# A minibinder for a tyrosine-bearing site on a DUF7344 protein

A tyrosine projects from a helix in the middle of the site considered here, with a second tyrosine one turn away and arginines on either flank. The target is a DUF7344 domain-containing protein from Natrialbaceae, and the binder is a helical miniprotein of 72 residues. All complexes described are computed models, and the binding outcomes are predictions drawn from them, not measurements.

Target sequence: MTATTNQPADVSDASDSESPTEETADLSLDDVFHILQTFRRREAIRYMLQAGDLVKMCDVAEHVAAKEHETTVNQLISDERQRVYISLYQSHLPKLDEAGIIDYDKPRGIVRPGECLEQCRQYLDSAPLETDDAKEDATGTSANDR

Starting binder: SVEELLEIIDDLFKKADEEDLEEAKSLIKEFAESGKSSDESIKKLAKQIKEILDLNQDEYYHIIMMIRDYLN

Predicted structure:
């Protein structure tokens, strides 16, 4: 505890609202659950956390589609990849951008980490929100939650 | 707008051969002036661009969506 803080000499009141660190982006819990309901949004976020830098959205779509169909990139069917690409373009990436999770340059198909991306890590690095049992039962049945 | 689309194409495919890139941009300009907007005509343009620039399938679909968004 160094005695010399660079704070102003206003010590008569200890109830000041210290400014929180602006580095900590703030997603409400409701926003987090809404965003993480969808499999494609969860996997897009996981991909971004893993990359940690600018990526092409086509690579995000490839990752998400391969995960969704439990296959490799080489075995991925063109129509399945296209459907994921379109949904990311029209819906999921814009929503992640609005929430501050990514910076989405839609015309260029470029995705950058946003201010709130790291906040999502804690909800994804622990076991999926569903139990392991639900994951086994959910093969092909969790379309609404994707 | 056509100008925004052409600028984006330029940036996206700046590694492509310059003559091929200019050909693709010329086709986009002609399409925009034609007033066509059907899905068939858009896919035809996108297929020409795909062949000129040697695009993969994801780039092809991206071009289709951009043509629809910027020229409609």

Binder helix 4 runs past the target's Cys58, Arg81, Gln82, Tyr85, Ile86 and Tyr89 and also reaches Pro107. Binder helix 1 meets the target's Pro107 and Arg108. Every edit is made in the binder, and each trial is compared with the parent sequence, the best design up to that point.

## The tyrosine patch and the Arg108 flank

Trial 1 makes M65Y in helix 4, where the methionine rests against the target's Tyr85, Ile86 and Tyr89. Predicted affinity is lower, and the edit is dropped. The variant has no reliable modeled pose, so its contacts are unknown. A rigid aromatic ring may fit this patch less readily than a flexible aliphatic chain.

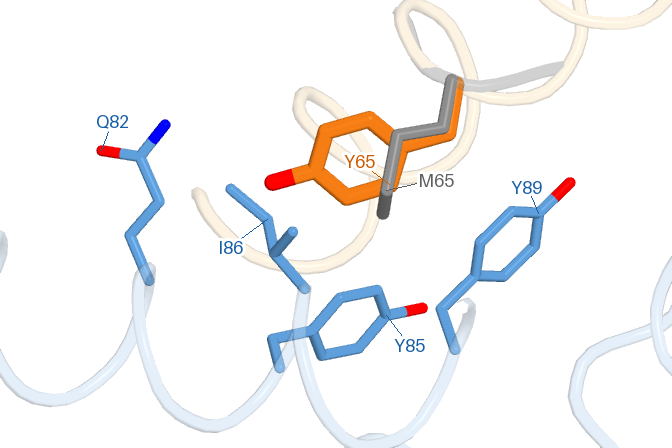
M65Y laid onto the parent's pose near target Gln82, Tyr85, Ile86 and Tyr89, with the old side chain gray, the new one orange and target residues blue. In every panel, a dashed line is a polar contact in that particular model; the description keeps to bonds found in a majority of the models.

Trial 2 combines L12Y/Q57R. Leu12 in helix 1 lies against the target's Arg108, while Gln57 in helix 4 has no consistent partner. The pair is expected to reduce affinity and is not kept. The model cannot place this binder with confidence. Extra bulk beside Arg108 or added positive charge near an arginine-bearing site could be responsible.

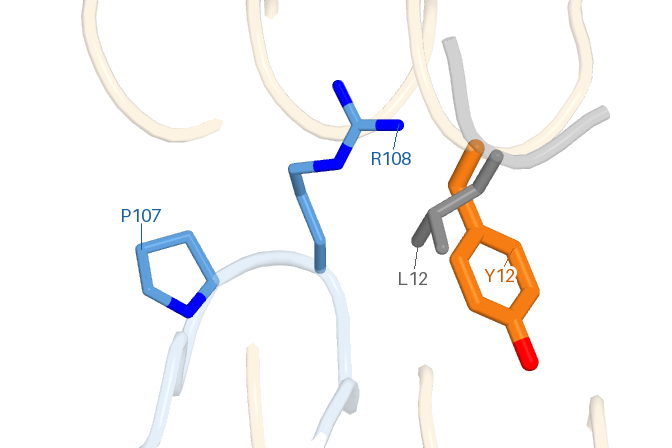
L12Y beside target Pro107 and Arg108.

In trial 3, D11T/Y70A replaces an aspartate that forms a salt bridge with the target's Arg108 and a tyrosine that leans on its Pro107. The variant is inferior by the score and is discarded. Its pose is uncertain. Threonine lacks the charge and alanine lacks the ring, so both contacts may weaken, although their effects cannot be separated.

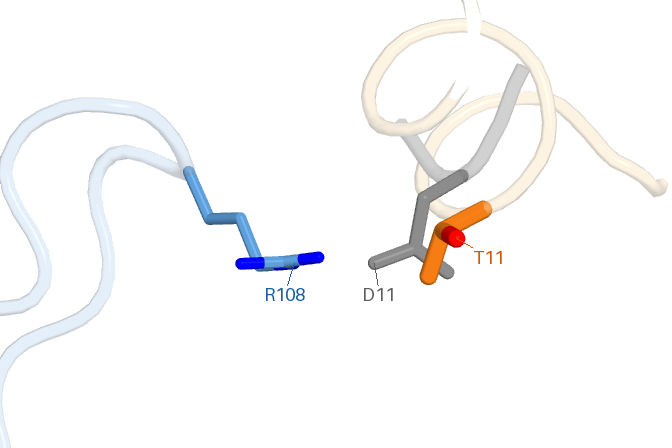
D11T beside target Arg108.

## Along binder helix 4

Trial 4, D11H/D58R, alters two binder aspartates. Asp11 pairs with the target's Arg108, and Asp58 pairs with its Arg81 while touching its Cys58. Predicted affinity falls, and the parent sequence stands. No dependable complex emerges. Both salt bridges lose their acid, and the new arginine may also be repelled by Arg81.

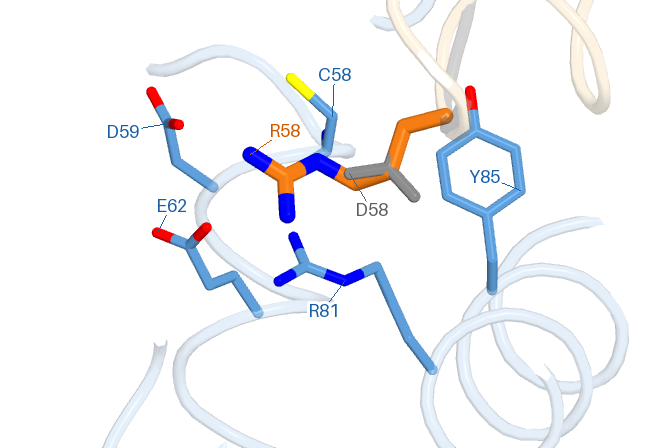
D58R laid onto the parent's pose among target Cys58, Asp59, Glu62, Arg81 and Tyr85.

Trial 5 tests L12K/Y61F. The binder's Leu12 contacts the target's Arg108, and its Tyr61 both lies against and hydrogen-bonds to the target's Gln82. These edits are expected to reduce affinity, so neither is retained. The binding geometry is unresolved. Lysine would bring like charges together and phenylalanine has no hydroxyl to offer Gln82, and either could matter.

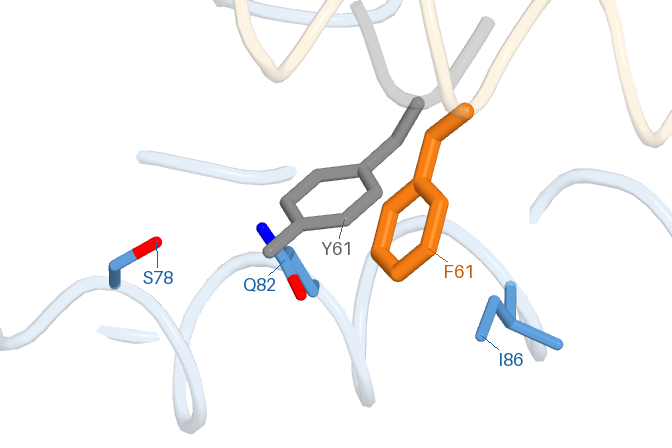
Y61F near target Ser78, Gln82 and Ile86.

Trial 6 introduces H62Q/D69L. The binder's His62 sits against both Tyr85 and Tyr89 of the target and hydrogen-bonds to Tyr85 and the Pro107 backbone. Asp69 touches and hydrogen-bonds to Tyr89. By the score this variant is inferior, and it is set aside. It has no trustworthy pose. Glutamine may not reproduce histidine's mix of ring packing and polar bonding, and a leucine side chain cannot hydrogen-bond.

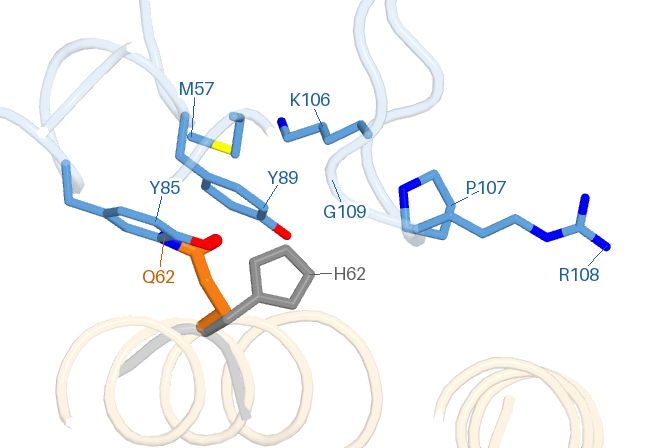
H62Q laid onto the parent's pose, with target Tyr85, Tyr89 and Lys106 through Gly109 among the residues drawn.

Trial 7 changes Asp69 alone, through D69G, removing the side chain that bonds to the target's Tyr89. Predicted affinity is lower, and the aspartate stays. The placement of the variant is again uncertain. Loss of the hydrogen bond would fit both this result and the preceding one, and glycine may also loosen the helix.

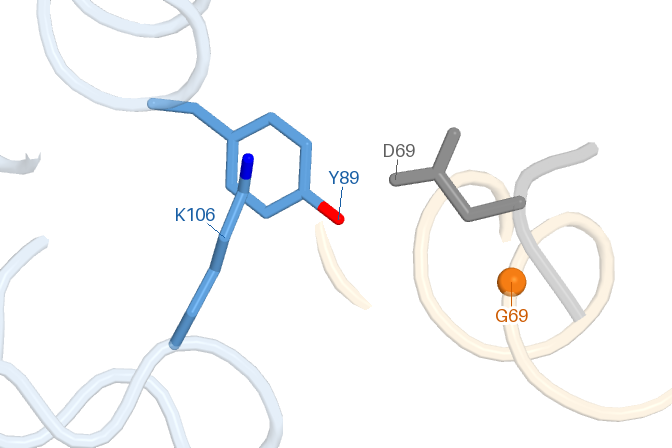
D69G near target Tyr89 and Lys106.

Trial 8 makes D58Y, replacing the binder aspartate that touches the target's Cys58 and forms a salt bridge with Arg81. The edit is expected to reduce affinity and is not adopted. Modeling yields no firm pose. In this parent sequence, the ring apparently does not make up for the lost charge pair.

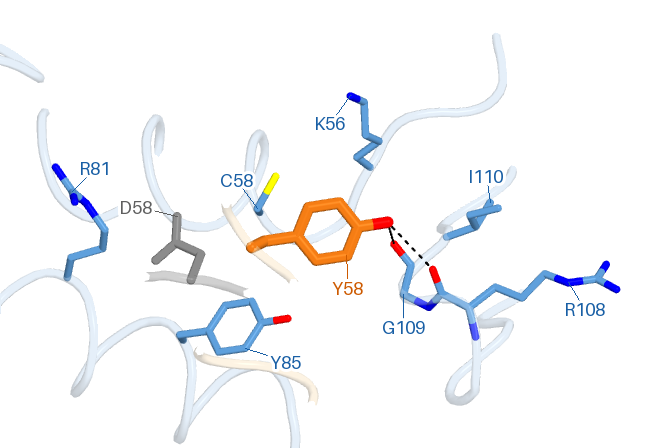
D58Y with nearby target residues, including Lys56, Cys58, Arg81, Tyr85 and Arg108.

Trial 9, M65L, returns to the methionine lying on the target's Tyr85, Ile86 and Tyr89. Predicted affinity is higher, and Leu65 enters the parent sequence. The leucine keeps both tyrosine contacts but no longer reaches Ile86. It suits a helix and has fewer rotatable bonds than methionine, so it may present a better-ordered nonpolar surface to the rings.

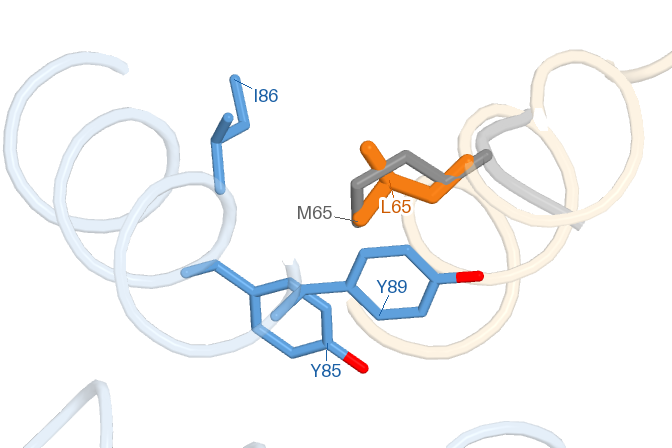
M65L against target Tyr85, Ile86 and Tyr89.

## The binder's N-terminus and the face toward Arg81 and Gln82

In trial 10, S1P changes the binder's first residue, a loop serine with no lasting target contact. The variant is superior by the score, and the edit is carried forward. Proline makes no steady contact either, so the interface does not explain the gain.

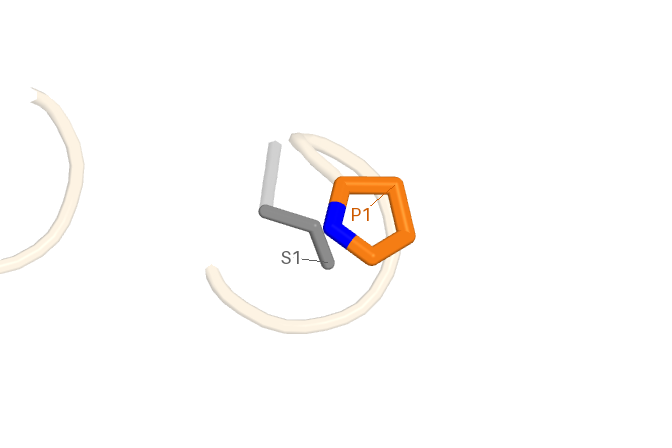
S1P with the old binder laid onto the new pose and no target residue close enough to draw.

Trial 11 joins Y61W/M66V in helix 4. In the current parent sequence, Tyr61 no longer holds a steady contact with the target, and Met66 only grazes Tyr89 and Pro107. Together the edits are expected to enhance affinity greatly, and both are kept. Trp61 hydrogen-bonds to the target's Gln82 and covers Gln82 and Ile86, while Val66 settles against Tyr89 and Pro107. The binder's Asp11 also gains packing with Arg108, and its Tyr70 with Pro107. A broad indole with a hydrogen-bond donor and a compact valine may together seat the helix more closely, but neither is tested alone.

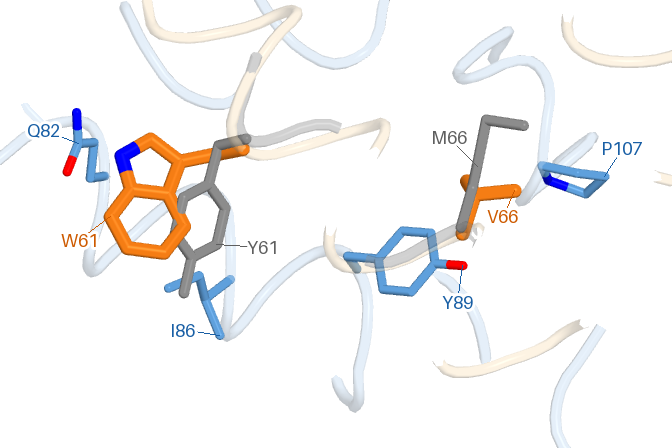
Y61W/M66V with target Gln82, Ile86, Tyr89 and Pro107.

Trial 12 makes D54N/D58Y. The binder's Asp54 lies in a loop without a regular partner, while Asp58 now touches the target's Cys58 and Tyr85 and retains its salt bridge with Arg81. Predicted affinity is much higher, and both edits join the parent sequence. Asn54 also lacks a steady contact. Tyr58 gives up the salt bridge but nestles among the target's Cys58, Glu62, Arg81 and Tyr85, hydrogen-bonding to Glu62.

The same D58Y edit lowered predicted affinity in trial 8. The intervening changes, including Trp61 one turn away, may position the ring better, or D54N may contribute. The comparison cannot distinguish these explanations.

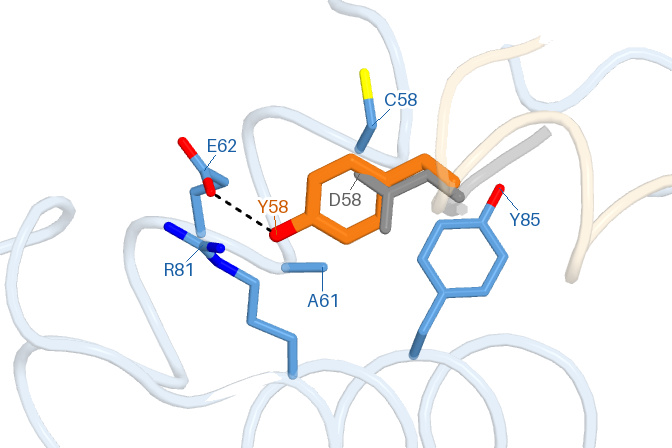
D58Y among target Cys58, Ala61, Glu62, Arg81 and Tyr85.

## The center and periphery of the interface

Trial 13, L65G, removes the binder side chain that lies on the target's Tyr85 and Tyr89. The edit is expected to reduce affinity, and leucine is retained. The backbones of Gly65 and Val66 now hydrogen-bond to Tyr89, and Asp69 gains a salt bridge with the target's Lys106. However, Val66 stops packing against Tyr89, Tyr70 leaves Pro107, and Tyr58 loses its bond to Glu62. The new polar contacts apparently cannot replace the nonpolar filling that leucine provides.

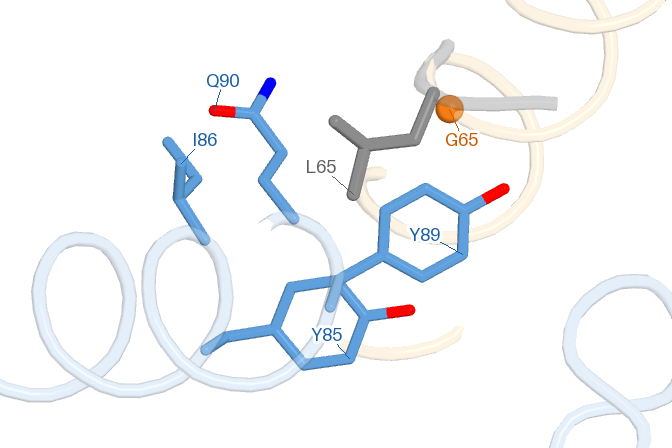
L65G near target Tyr85, Ile86, Tyr89 and Gln90.

Trial 14 places L12E in helix 1, where leucine rests on the target's Arg108. The variant is far inferior by the score and is rejected. Glu12 still touches Arg108 and forms a salt bridge with the target's Lys56. The binder's Tyr58 gains a hydrogen bond to Arg81, and His62 gains one to the Lys106 backbone along with packing on Pro107, while Asp11 loses its packing against Arg108. These mostly added contacts do not explain so large a decline. One possibility is that leucine shields the aliphatic part of Arg108, whereas a carboxylate there is costly to strip of water.

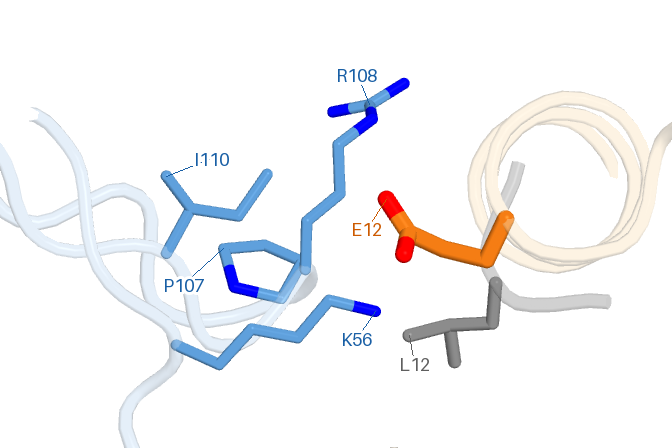
L12E near target Lys56, Pro107, Arg108 and Ile110.

Trial 15 makes E19S in helix 2, at a glutamate with no persistent target contact. Predicted affinity is essentially unchanged, and the parent sequence keeps Glu19. Serine does not engage the target either, consistent with a position outside the interface.

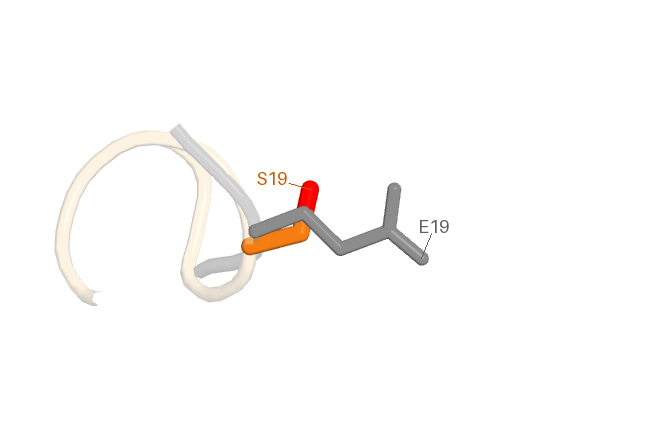
E19S, with no target residue near enough to be drawn.

## The binder face opposite Tyr89 and Pro107

Trial 16 pairs L65I/Y70F. The binder's Leu65 contacts the target's Tyr85 and Tyr89, and its Tyr70 contacts Pro107. Predicted affinity is much lower, so both edits are dropped. Ile65 still meets both tyrosines, but Phe70 has no steady partner, Val66 loses Tyr89, and Tyr58 loses its hydrogen bond to Glu62. Isoleucine's branching next to the backbone may shift the helix, although the missing hydroxyl at position 70 could also be responsible.

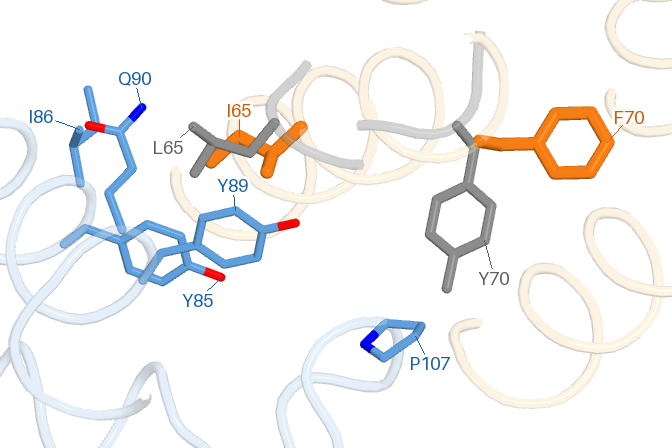
L65I/Y70F with target Tyr85, Ile86, Tyr89, Gln90 and Pro107.

Trial 17, L65F, puts a ring in place of the leucine facing the target's Tyr85 and Tyr89. This is expected to reduce affinity sharply, and the parent sequence is unchanged. Phe65 touches both tyrosines and reaches Ile86, but the neighboring Val66 comes away from Tyr89. The ring may be too bulky to let the helix sit closely, which would also fit the tyrosine in trial 1.

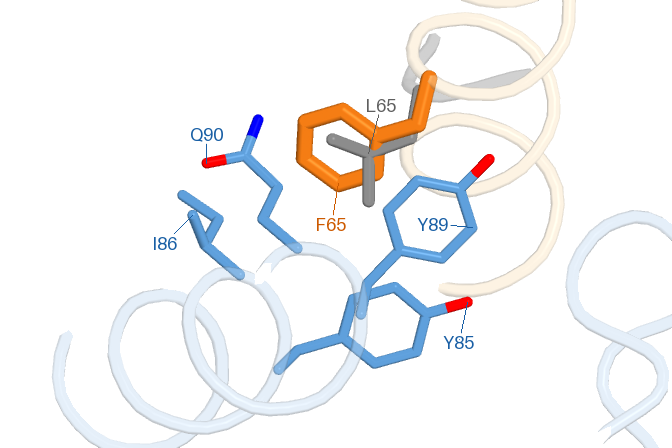
L65F against target Tyr85, Ile86, Tyr89 and Gln90.

Trial 18 combines L65I/V66A. Leu65 lies on the two target tyrosines, and Val66 on Tyr89 and Pro107. By the score the variant is far inferior, and it is not kept. No convincing pose is found. Alanine may leave a gap beside Pro107, and isoleucine again accompanies a large decline, though it is never tested alone.

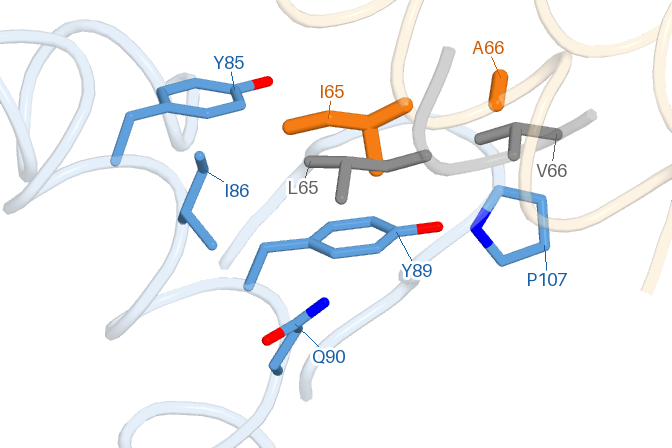
L65I/V66A with target Tyr85, Ile86, Tyr89, Gln90 and Pro107.

## What the target wants from a binder

The best design overall comes from trial 12 and carries S1P/D54N/D58Y/Y61W/M65L/M66V. Its predicted affinity is far higher than that of the starting binder, and its interface is modeled with confidence.

Final binder: PVEELLEIIDDLFKKADEEDLEEAKSLIKEFAESGKSSDESIKKLAKQIKEILNLNQYEYWHIILVIRDYLN

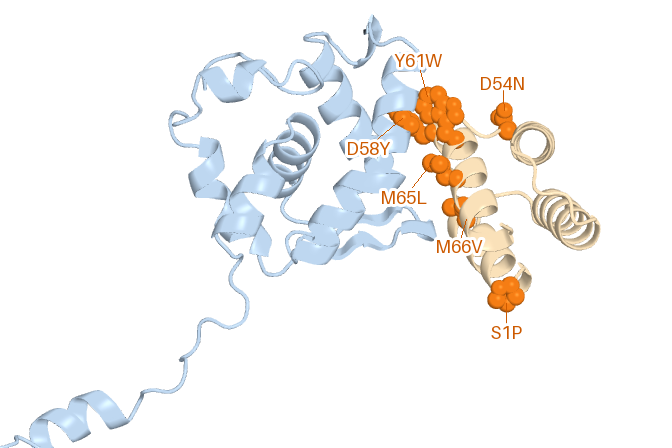
The whole final complex, with the target pale blue, the binder pale orange and side chains that differ from the start as orange spheres.

The predictions favor a close-fitting helix 4 laid over the target's Tyr85 and Tyr89. Binder position 65 does best with leucine, a medium-sized aliphatic side chain. Beside it, Val66 fits against Tyr89 and Pro107, and His62 combines ring packing with hydrogen bonds to Tyr85 and the Pro107 backbone. Asp69 supplies a hydrogen bond to Tyr89, and Tyr70 covers Pro107.

At the other end of the helix, the predictions favor aromatic residues that can also hydrogen-bond. In the final model, Trp61 lies against the target's Arg81, Gln82 and Tyr85, and Tyr58 bonds to its Glu62. Both arrive with partner edits, and Tyr58 is disfavored when placed alone in the starting binder. On helix 1, the favored arrangement surrounds the target's Arg108 with nonpolar Ile8 and Leu12 and acidic Asp11.

The predictions argue against aromatic rings or glycine at binder position 65, glycine at 69 and glutamate at 12. On the weaker evidence of paired edits, they also disfavor isoleucine at 65, alanine at 66, replacement of Asp11, His62 or Tyr70, and positive charge facing the target's arginines. Added salt bridges and hydrogen bonds do not raise predicted affinity in the variants that give up leucine at 12 or 65.